Nanobody variants against a DUF4174 protein

The target is the DUF4174 domain-containing protein from Anditalea andensis.

Target sequence: MNIWVNNILFLILFMQDSQSTLEDLKWKYRVVLYFQDNAVDHLVMTDSITKQIDERKIAYYAIGDSVSSNHNLMFSPAYIQHLKTKYKMGYKGTMYVLLGLDGGVKLKKEEPLDWTLIFNSIDSMPMRKSEMSKSSGSY

Starting nanobody, numbered sequentially rather than by an antibody scheme: QVQLQESGGGLVQAGGSLRLSCAASGNPVLLNLIGWYRQAPGKEREFVAAIYRTGKTYYADSVKGRFTISRDNAKNTVYLQMNSLKPEDTAVYYCASGLGKYWGQGTQVTVSS

Computed backbone of the complex, before any changes:
Amino acid sequence: MNIWVNNILFLILFMQDSQSTLEDLKWKYRVVLYFQDNAVDHLVMTDSITKQIDERKIAYYAIGDSVSSNHNLMFSPAYIQHLKTKYKMGYKGTMYVLLGLDGGVKLKKEEPLDWTLIFNSIDSMPMRKSEMSKSSGSY
Amino acid sequence: QVQLQESGGGLVQAGGSLRLSCAASGNPVLLNLIGWYRQAPGKEREFVAAIYRTGKTYYADSVKGRFTISRDNAKNTVYLQMNSLKPEDTAVYYCASGLGKYWGQGTQVTVSS
């Protein structure tokens, strides 16, 4: 393997990483997209909220001037703009969206993030009820 | 993954200064926003300050004007300069990333009167 082939493989792998999408999360994580115009949402960083996010396998993306997440999947700037177009659709205020494991919208609110509402919505879903059943009954 | 290691804590008299460091390593996406939190005995952990990779900063009201957060992206290190320290600043200070998923082990700051 010569140096030219190694450079080509590196470029291909780098380009593939920059093209990650929500499809990579389907059936692995529920997704919260939080479109914010300002301020760090430091309330998400409490121990109680963080534990409940982890228990429900939520990948959380706070999208403003820059993007923060609890998950290591990186979206390109172009894909972030696509998410704004698809879910924000020109709305200029703060809003959030909950996507289920199937990638479908389960909750969409034009208001500040409400984790209690999100957790309750997830806990009413059949896949979540199945997960909780397995966790309590597993040997 | 992410590793976070705090340093720079210690004992200082009221009115004094300390500089805390948070050495960070891991996936850059998880290190875009790094924050400092503190927890005093018998109290809930509270937010202190946070900084984006871009340099944008946020502070809790209780520390504004006294504390300064900064970051050196080349060293992957975040700093908390704490001036005009008060006994109520006594706590274990933690750095955190991944929106609260990853935490360091903490560094003790004790401010004597």

All structures and binding effects described here are computed predictions, not measurements.

1. L33E replaces the binder's Leu33 in CDR1, which only grazes target Ser68. In our computational screen, L33E is predicted to strengthen binding over the starting design. Glu33 rests against target His42, as do binder Ala50 and Tyr58, and binder Phe47 meets target Val44. Binder Tyr37 leaves target Met45, and Tyr58 stops packing against target Val40. The gain may come from this broader resettling around the histidine rather than from the charge itself. This variant becomes the baseline.

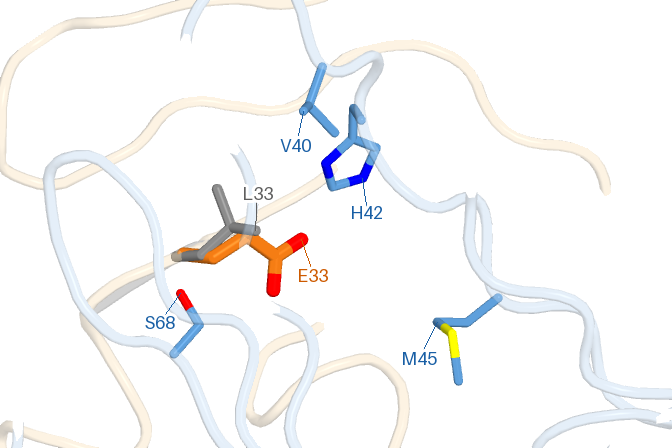
L33E with target Val40, His42, Met45 and Ser68, showing the old side chain in gray, the new one in orange and target residues in blue. Each close-up shows one of several predicted models, with close polar atoms joined by dashes; some don't hold up in repeat predictions, and the text doesn't count them.

2. L30W enlarges the binder's Leu30 in CDR1, which lies against target loop residues Asn70, His71 and Asn72. Modeling suggests that the binder loses much of its affinity. No reliable bound arrangement emerges, perhaps because the indole is too bulky to sit along this loop. The baseline keeps Leu30.

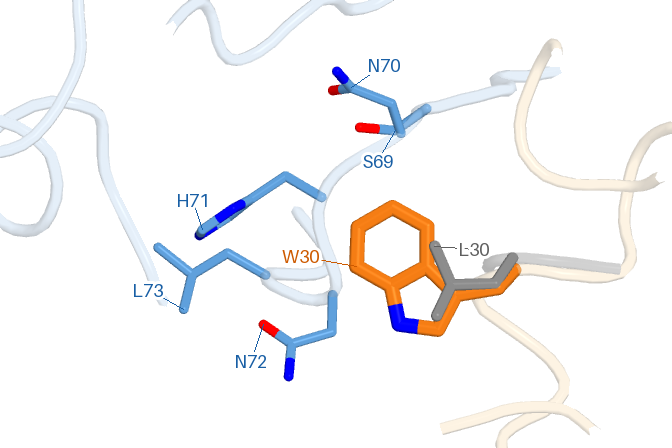
L30W laid onto the baseline pose, beside target Ser69 through Leu73.

3. L99I changes the binder's Leu99 in CDR3, which contacts target strand residues Tyr60, Ser68 and Ser69. In this variant, the binder's predicted hold is far weaker, and its position is uncertain. Isoleucine matches leucine in size and is similarly hydrophobic, so branching next to the backbone is the likely problem. Leu99 stays.

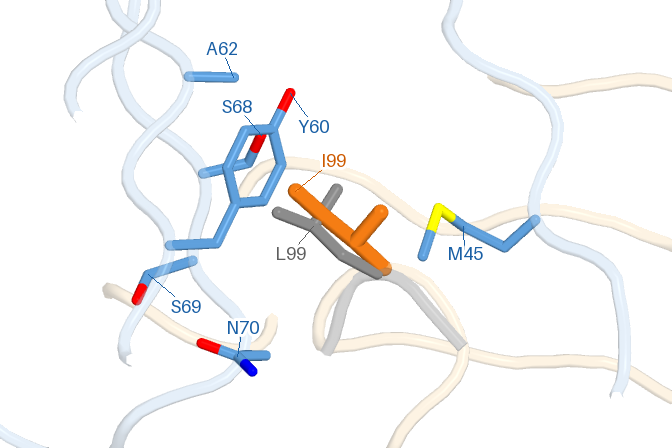
L99I with target Met45, Tyr60, Ser68 and Ser69.

4. L99A trims the same binder leucine, seated on target Tyr60, Ser68 and Ser69, to a methyl side chain. The screen predicts sharply weaker binding and yields no dependable complex. Alanine is probably too short to reach the strand surface. The baseline is unchanged.

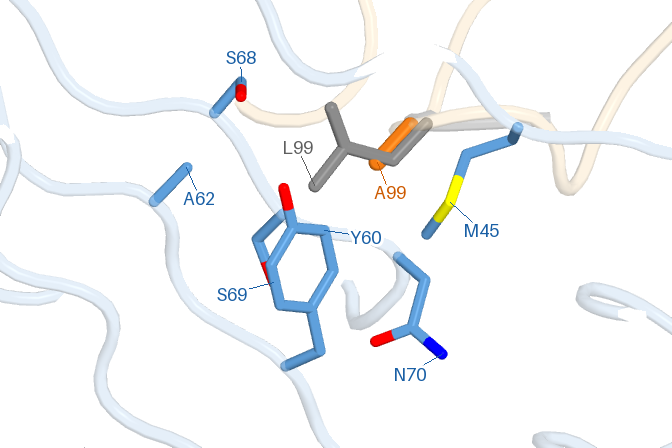
L99A with target Met45, Tyr60, Ser68 and Ser69.

5. T54R/Y58S/G100P alters two binder loops. In CDR2, Thr54 brushes target Ser66, while Tyr58 hydrogen-bonds to the backbone of target Val40 and leans on target Asp41 and His42. In CDR3, Gly100 lightly contacts target Met45 and Thr50. Modeling suggests a large loss of affinity, with no trustworthy placement of the binder. Losing the tyrosine's contacts or stiffening CDR3 could each be responsible, but the effects cannot be separated. None of the replacements is kept.

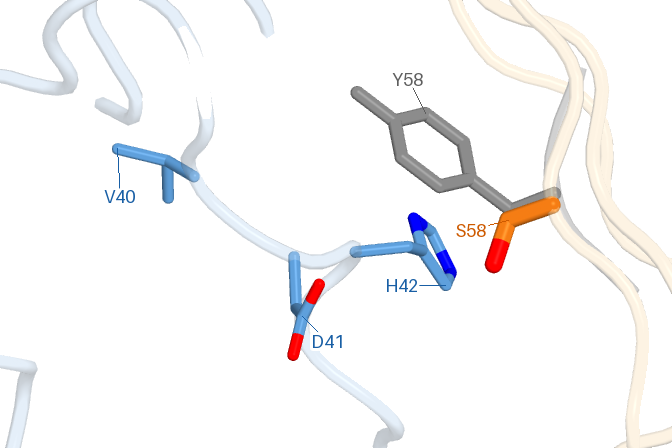
Y58S laid onto the baseline pose, beside target Val40, Asp41 and His42.

6. G98R puts a long, charged side chain on the binder's Gly98 in CDR3, which has only marginal contact with target Ser69 and Asn70. In this variant, the computed hold is much weaker, and no new contacts can be assigned with confidence. Sparse contact need not mean spare room: arginine may crowd the interface or disturb the loop. Gly98 is retained.

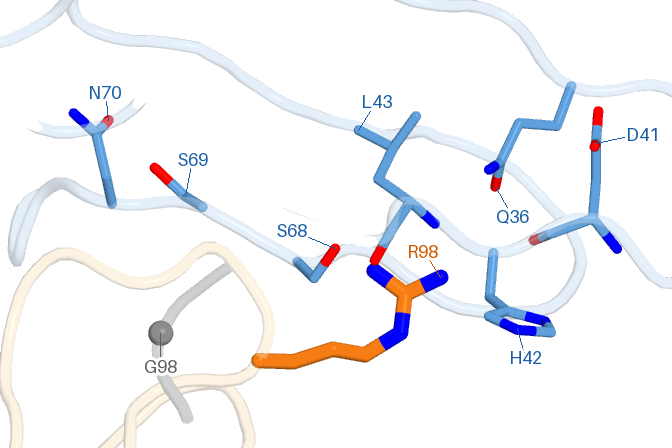
G98R with target Asp41, His42, Ser69 and Asn70.

7. G98P replaces the same binder glycine, at the edge of target Ser69 and Asn70, with proline. The screen predicts that binding weakens greatly, leaving no well-defined complex. Proline restricts the backbone and removes its amide hydrogen, so CDR3 may be unable to take the shape that glycine allows. The baseline stands.

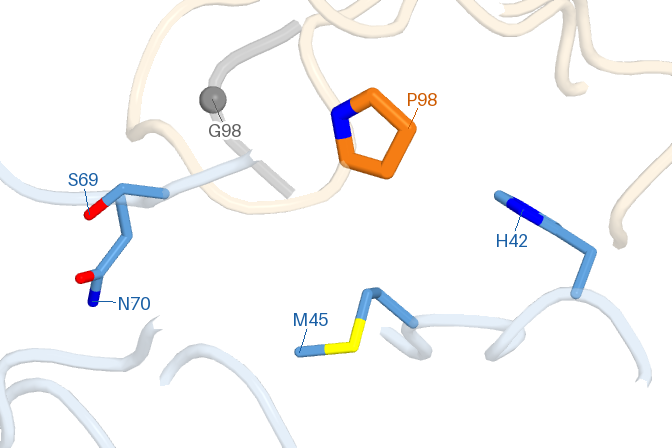
G98P laid onto the baseline pose, beside target His42, Met45, Ser69 and Asn70.

8. V29F enlarges the binder's Val29 in CDR1, which touches target loop residues Asn72 and Met74. Modeling suggests that the binder gains affinity. Phe29 keeps the Met74 contact and reaches target strand residues Tyr61, Val67 and Ser69. Elsewhere, binder framework Tyr37 gains a hydrogen bond to the backbone of target Met45. The ring appears to cover a largely hydrophobic patch that valine cannot span. The baseline now carries V29F/L33E.

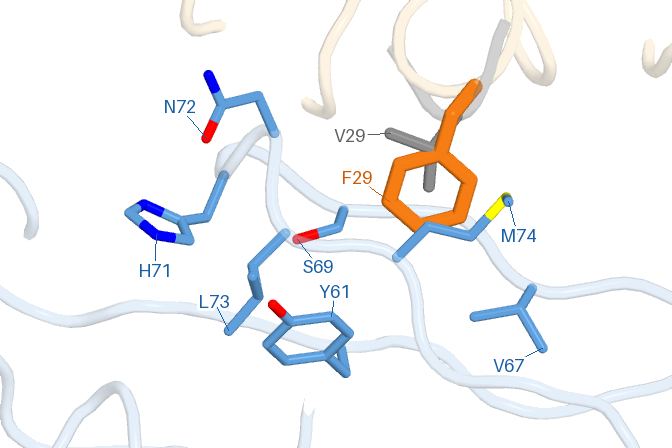
V29F with target Tyr61, Val67, Ser69, Asn72 and Met74.

9. G98S adds a small polar side chain to the binder's Gly98, which still just skims target Ser69 and Asn70. In this variant, the predicted hold is far weaker, and the binding geometry is unresolved. Since serine fares as poorly as arginine and proline, the position probably depends on glycine's backbone freedom or its lack of a side chain. Gly98 stays.

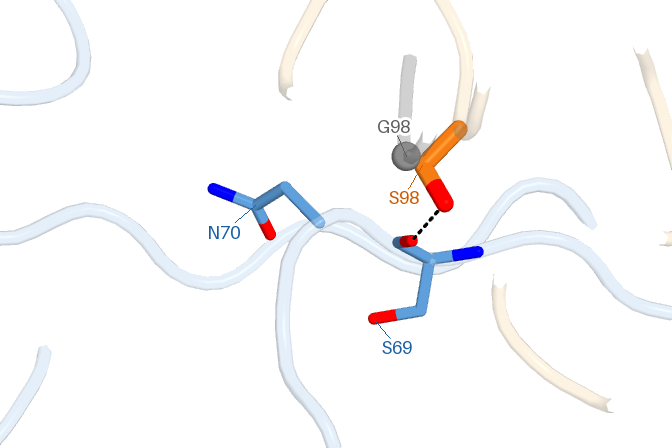
G98S with target Ser69 and Asn70.

10. F29H/L30V/G98D changes the binder's Phe29, which covers target Tyr61, Val67, Ser69 and Met74, its Leu30, against target His71 and Asn72, and its Gly98, near target Ser69 and Asn70. The screen predicts much weaker binding, without a credible bound structure. Losing the glycine could suffice, given the single replacements there, although a more polar ring at 29 and a shorter side chain at 30 may contribute. The set is dropped.

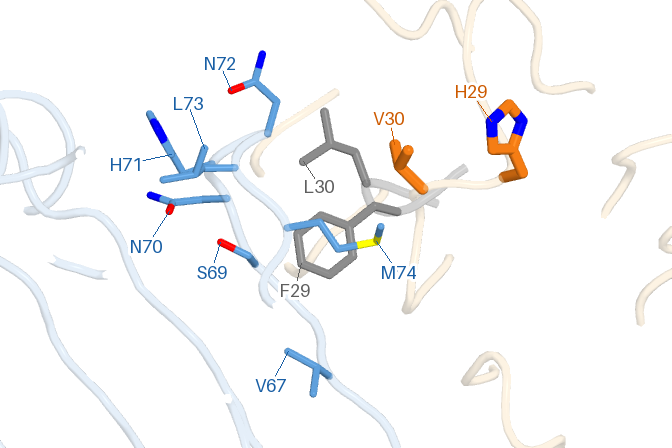
F29H/L30V laid onto the baseline pose, beside target Val67, Ser69, His71, Asn72 and Met74.

11. L30R puts a charge in place of the binder's Leu30, which rests on target His71 and Asn72. Modeling suggests a steep loss of affinity. Arg30 keeps that packing and hydrogen-bonds to target Asn72 and to the backbone of target Ser69 and His71. Binder Glu33 and Tyr102 also gain hydrogen bonds, to target Ser68 and Asn72 respectively. However, binder Phe29 loses target Tyr61 and Ser69, and Glu33 loses target His42. The added polar bonds, which must compete with water, seem not to repay the lost packing. Leu30 remains.

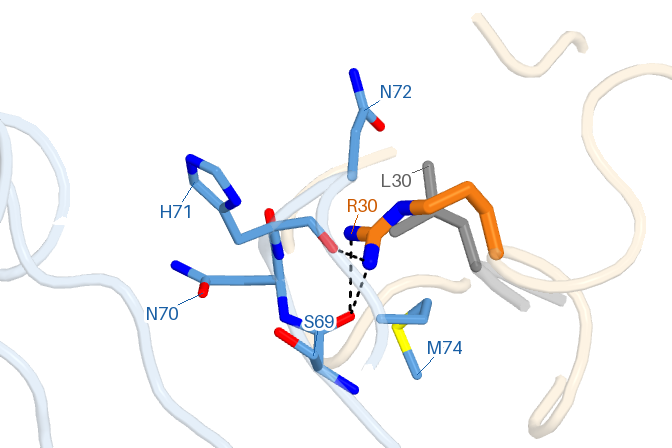
L30R with target Ser69, Asn70, His71, Asn72 and Met74.

12. E33L/L99H/K101R reverts the binder's Glu33, which sits against target His42, and changes two CDR3 residues: Leu99, on target Tyr60, Ser68 and Ser69, and Lys101, on target Asn70. In this variant, the binder's predicted hold is stronger. His99 keeps the leucine's contacts, extends to target His42 and Met45, and hydrogen-bonds to target Ser68 and the His42 backbone. Leu33 meets target Leu43 and Ser68, and Arg101 hydrogen-bonds to the backbone of target Asn70. Binder Phe29 adds target Leu73, binder Phe47 meets target Leu43, and binder Tyr37 shifts its bond from the backbone of target Met45 to that of Leu43. Binder Asn32 loses its bonds to target Ser66 and Ser68. Histidine plausibly bridges the target's strands and helix while leucine suits the nonpolar Leu43, but no single replacement can take the credit. All three enter the baseline.

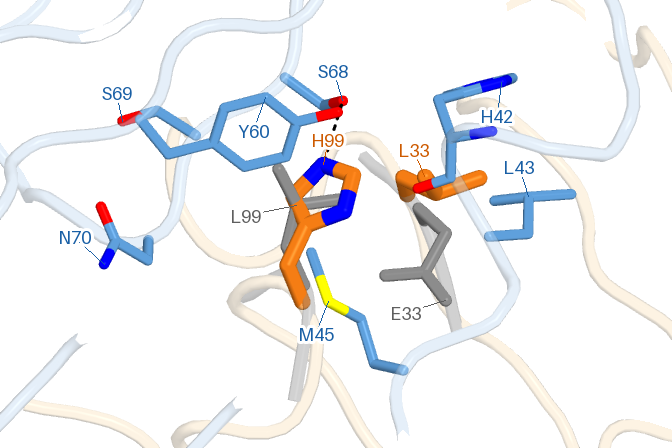
E33L/L99H with target His42, Leu43, Met45, Tyr60, Ser68 and Ser69.

13. F29W/G98P/H99Y enlarges two binder rings and replaces the binder's Gly98, which grazes target Ser69 and Asn70. Phe29 contacts target Tyr61, Val67, Ser69 and Asn72 through Met74, while His99 engages target His42, Met45, Tyr60, Ser68 and Ser69. The screen predicts far weaker binding and cannot place the binder reliably. G98P is already damaging alone in variant 7, so this says little about either larger ring. The baseline is unchanged.

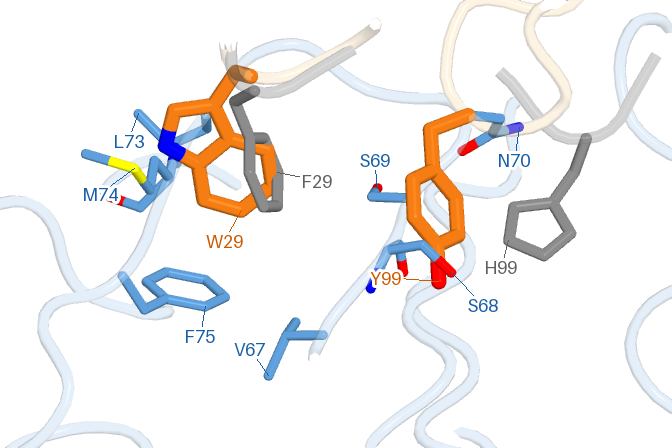
F29W/H99Y laid onto the baseline pose, beside target Val67, Ser68, Ser69, Leu73 and Met74.

14. R101Q neutralizes the binder's Arg101, which hydrogen-bonds to the backbone of target Asn70. Modeling suggests that much of the affinity is lost, and no convincing complex forms. Glutamine can also donate hydrogen bonds, but both arginine and the earlier lysine are longer and positively charged, so reach or charge may matter here. Arg101 is kept.

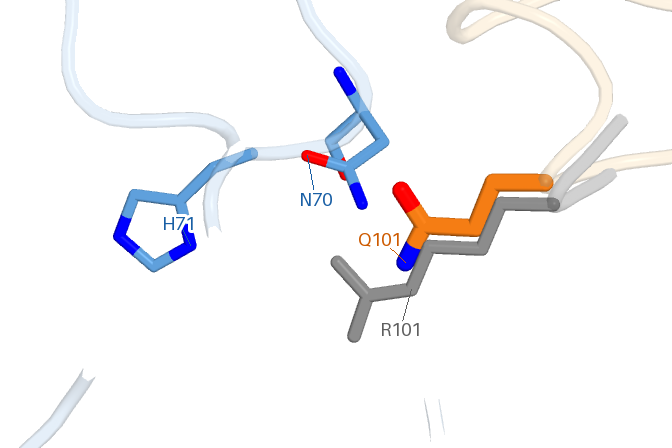
R101Q laid onto the baseline pose, beside target Asn70 and His71.

15. F29Y adds a hydroxyl to the binder's Phe29, nestled among target Tyr61, Val67, Ser69, Asn72, Leu73 and Met74. In this variant, the modeled hold is much weaker. Tyr29 hydrogen-bonds to the backbone of target Phe75 but keeps only Met74 among its packing partners. Binder Tyr37, Phe47 and Ala50 lose their contacts with target Leu43, although binder Arg101 gains packing against target Asn70. The hydroxyl is probably hard to bury in this patch, displacing the ring and shifting the wider interface. Phe29 stays.

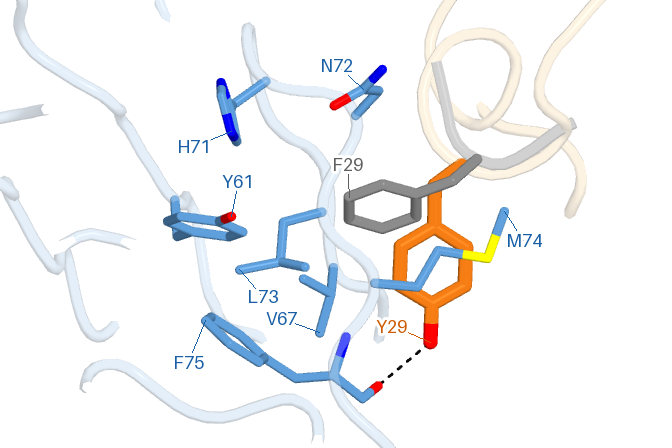
F29Y with target Tyr61, Val67, Leu73, Met74 and Phe75.

16. K56Y replaces the binder's Lys56 in CDR2, which makes only glancing contact with target Asn38. The screen predicts a large drop in binding, with the binder's placement uncertain. So slight a contact does not explain the result. The baseline retains Lys56.

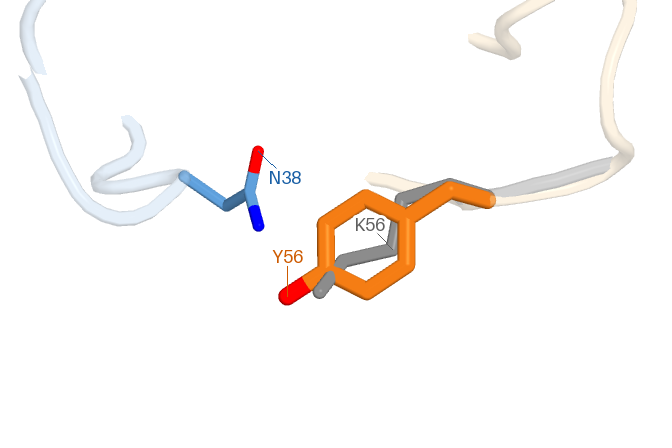
K56Y laid onto the baseline pose, beside target Asn38.

17. L30R/L33F/Y52G changes the binder's Leu30, along target Asn70 through Asn72, its Leu33, on target Leu43 and Ser68, and its CDR2 residue Tyr52. That tyrosine hydrogen-bonds to target His42 and Ser68 and lies over target Ser66 and Ser68. Modeling suggests a severe loss of affinity and gives no dependable arrangement. L30R is already unfavorable alone, and crowding at 33 or removal of the tyrosine may add to the cost. None is carried forward.

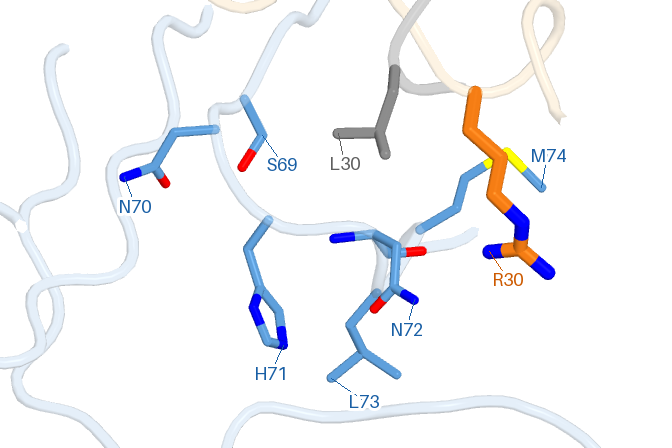
L30R laid onto the baseline pose, beside target Ser69 through Met74.

18. H99V replaces the binder's His99, which contacts target His42, Met45, Tyr60, Ser68 and Ser69, with hydrogen bonds to Ser68 and the His42 backbone. In this variant, the predicted hold is far weaker. Val99 touches the same residues but makes neither bond. Binder Tyr52 also loses its bonds to target His42 and Ser68, and binder Phe29 leaves target Asn72, while binder Arg101 gains packing against target Asn70. Histidine appears to support a polar network that valine cannot, and valine shares the early branching of the disfavored isoleucine. His99 is retained.

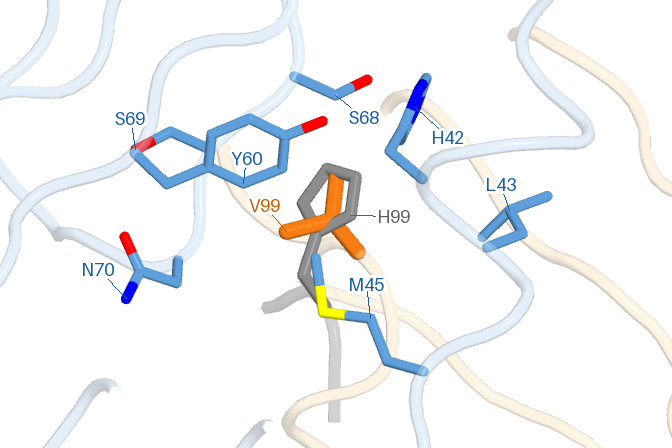
H99V with target His42, Met45, Tyr60, Ser68 and Ser69.

The best design overall is variant 12, which is predicted to bind far better than the start. With position 33 back to leucine, its net replacements are V29F/L99H/K101R, and its interface is modeled with confidence.

Final sequence: QVQLQESGGGLVQAGGSLRLSCAASGNPFLLNLIGWYRQAPGKEREFVAAIYRTGKTYYADSVKGRFTISRDNAKNTVYLQMNSLKPEDTAVYYCASGHGRYWGQGTQVTVSS

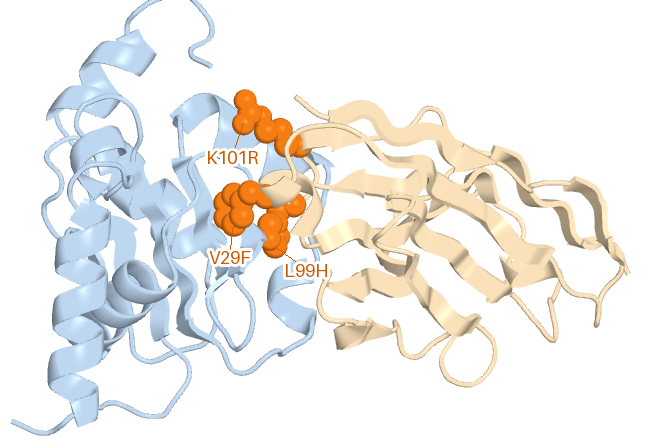
The whole final complex, with the target in pale blue, the binder in pale orange and the side chains of V29F/L99H/K101R as orange spheres.

Against this target, the predictions favor nonpolar packing from CDR1: phenylalanine at binder position 29 on the patch around target Tyr61, Val67 and Met74, and leucine at 30 along the target's Asn70 to Asn72 loop. In CDR3, they favor glycine at 98, a long, positively charged side chain at 101 beside target Asn70, and a residue at 99 that reaches target Tyr60, Ser68 and Ser69. Leucine serves at 99, but the best combination has histidine, which joins binder Tyr52 in hydrogen bonding to target His42 and Ser68.

The final model also gathers binder Leu33, Tyr37, Phe47, Ala50 and Tyr58 around target Leu43, though the choice of leucine or glutamate at 33 may depend on neighboring residues. Binder Asn32 hydrogen-bonds to the backbone of target Val67, and binder Arg45 forms a salt bridge with target Asp47; neither is tested by replacement.

The predictions argue against replacing binder Gly98, and against tyrosine at 29 or 56, tryptophan or arginine at 30, alanine or beta-branched residues at 99, and glutamine at 101. They also disfavor new hydrogen bonds that come at the cost of the packing around binder position 29.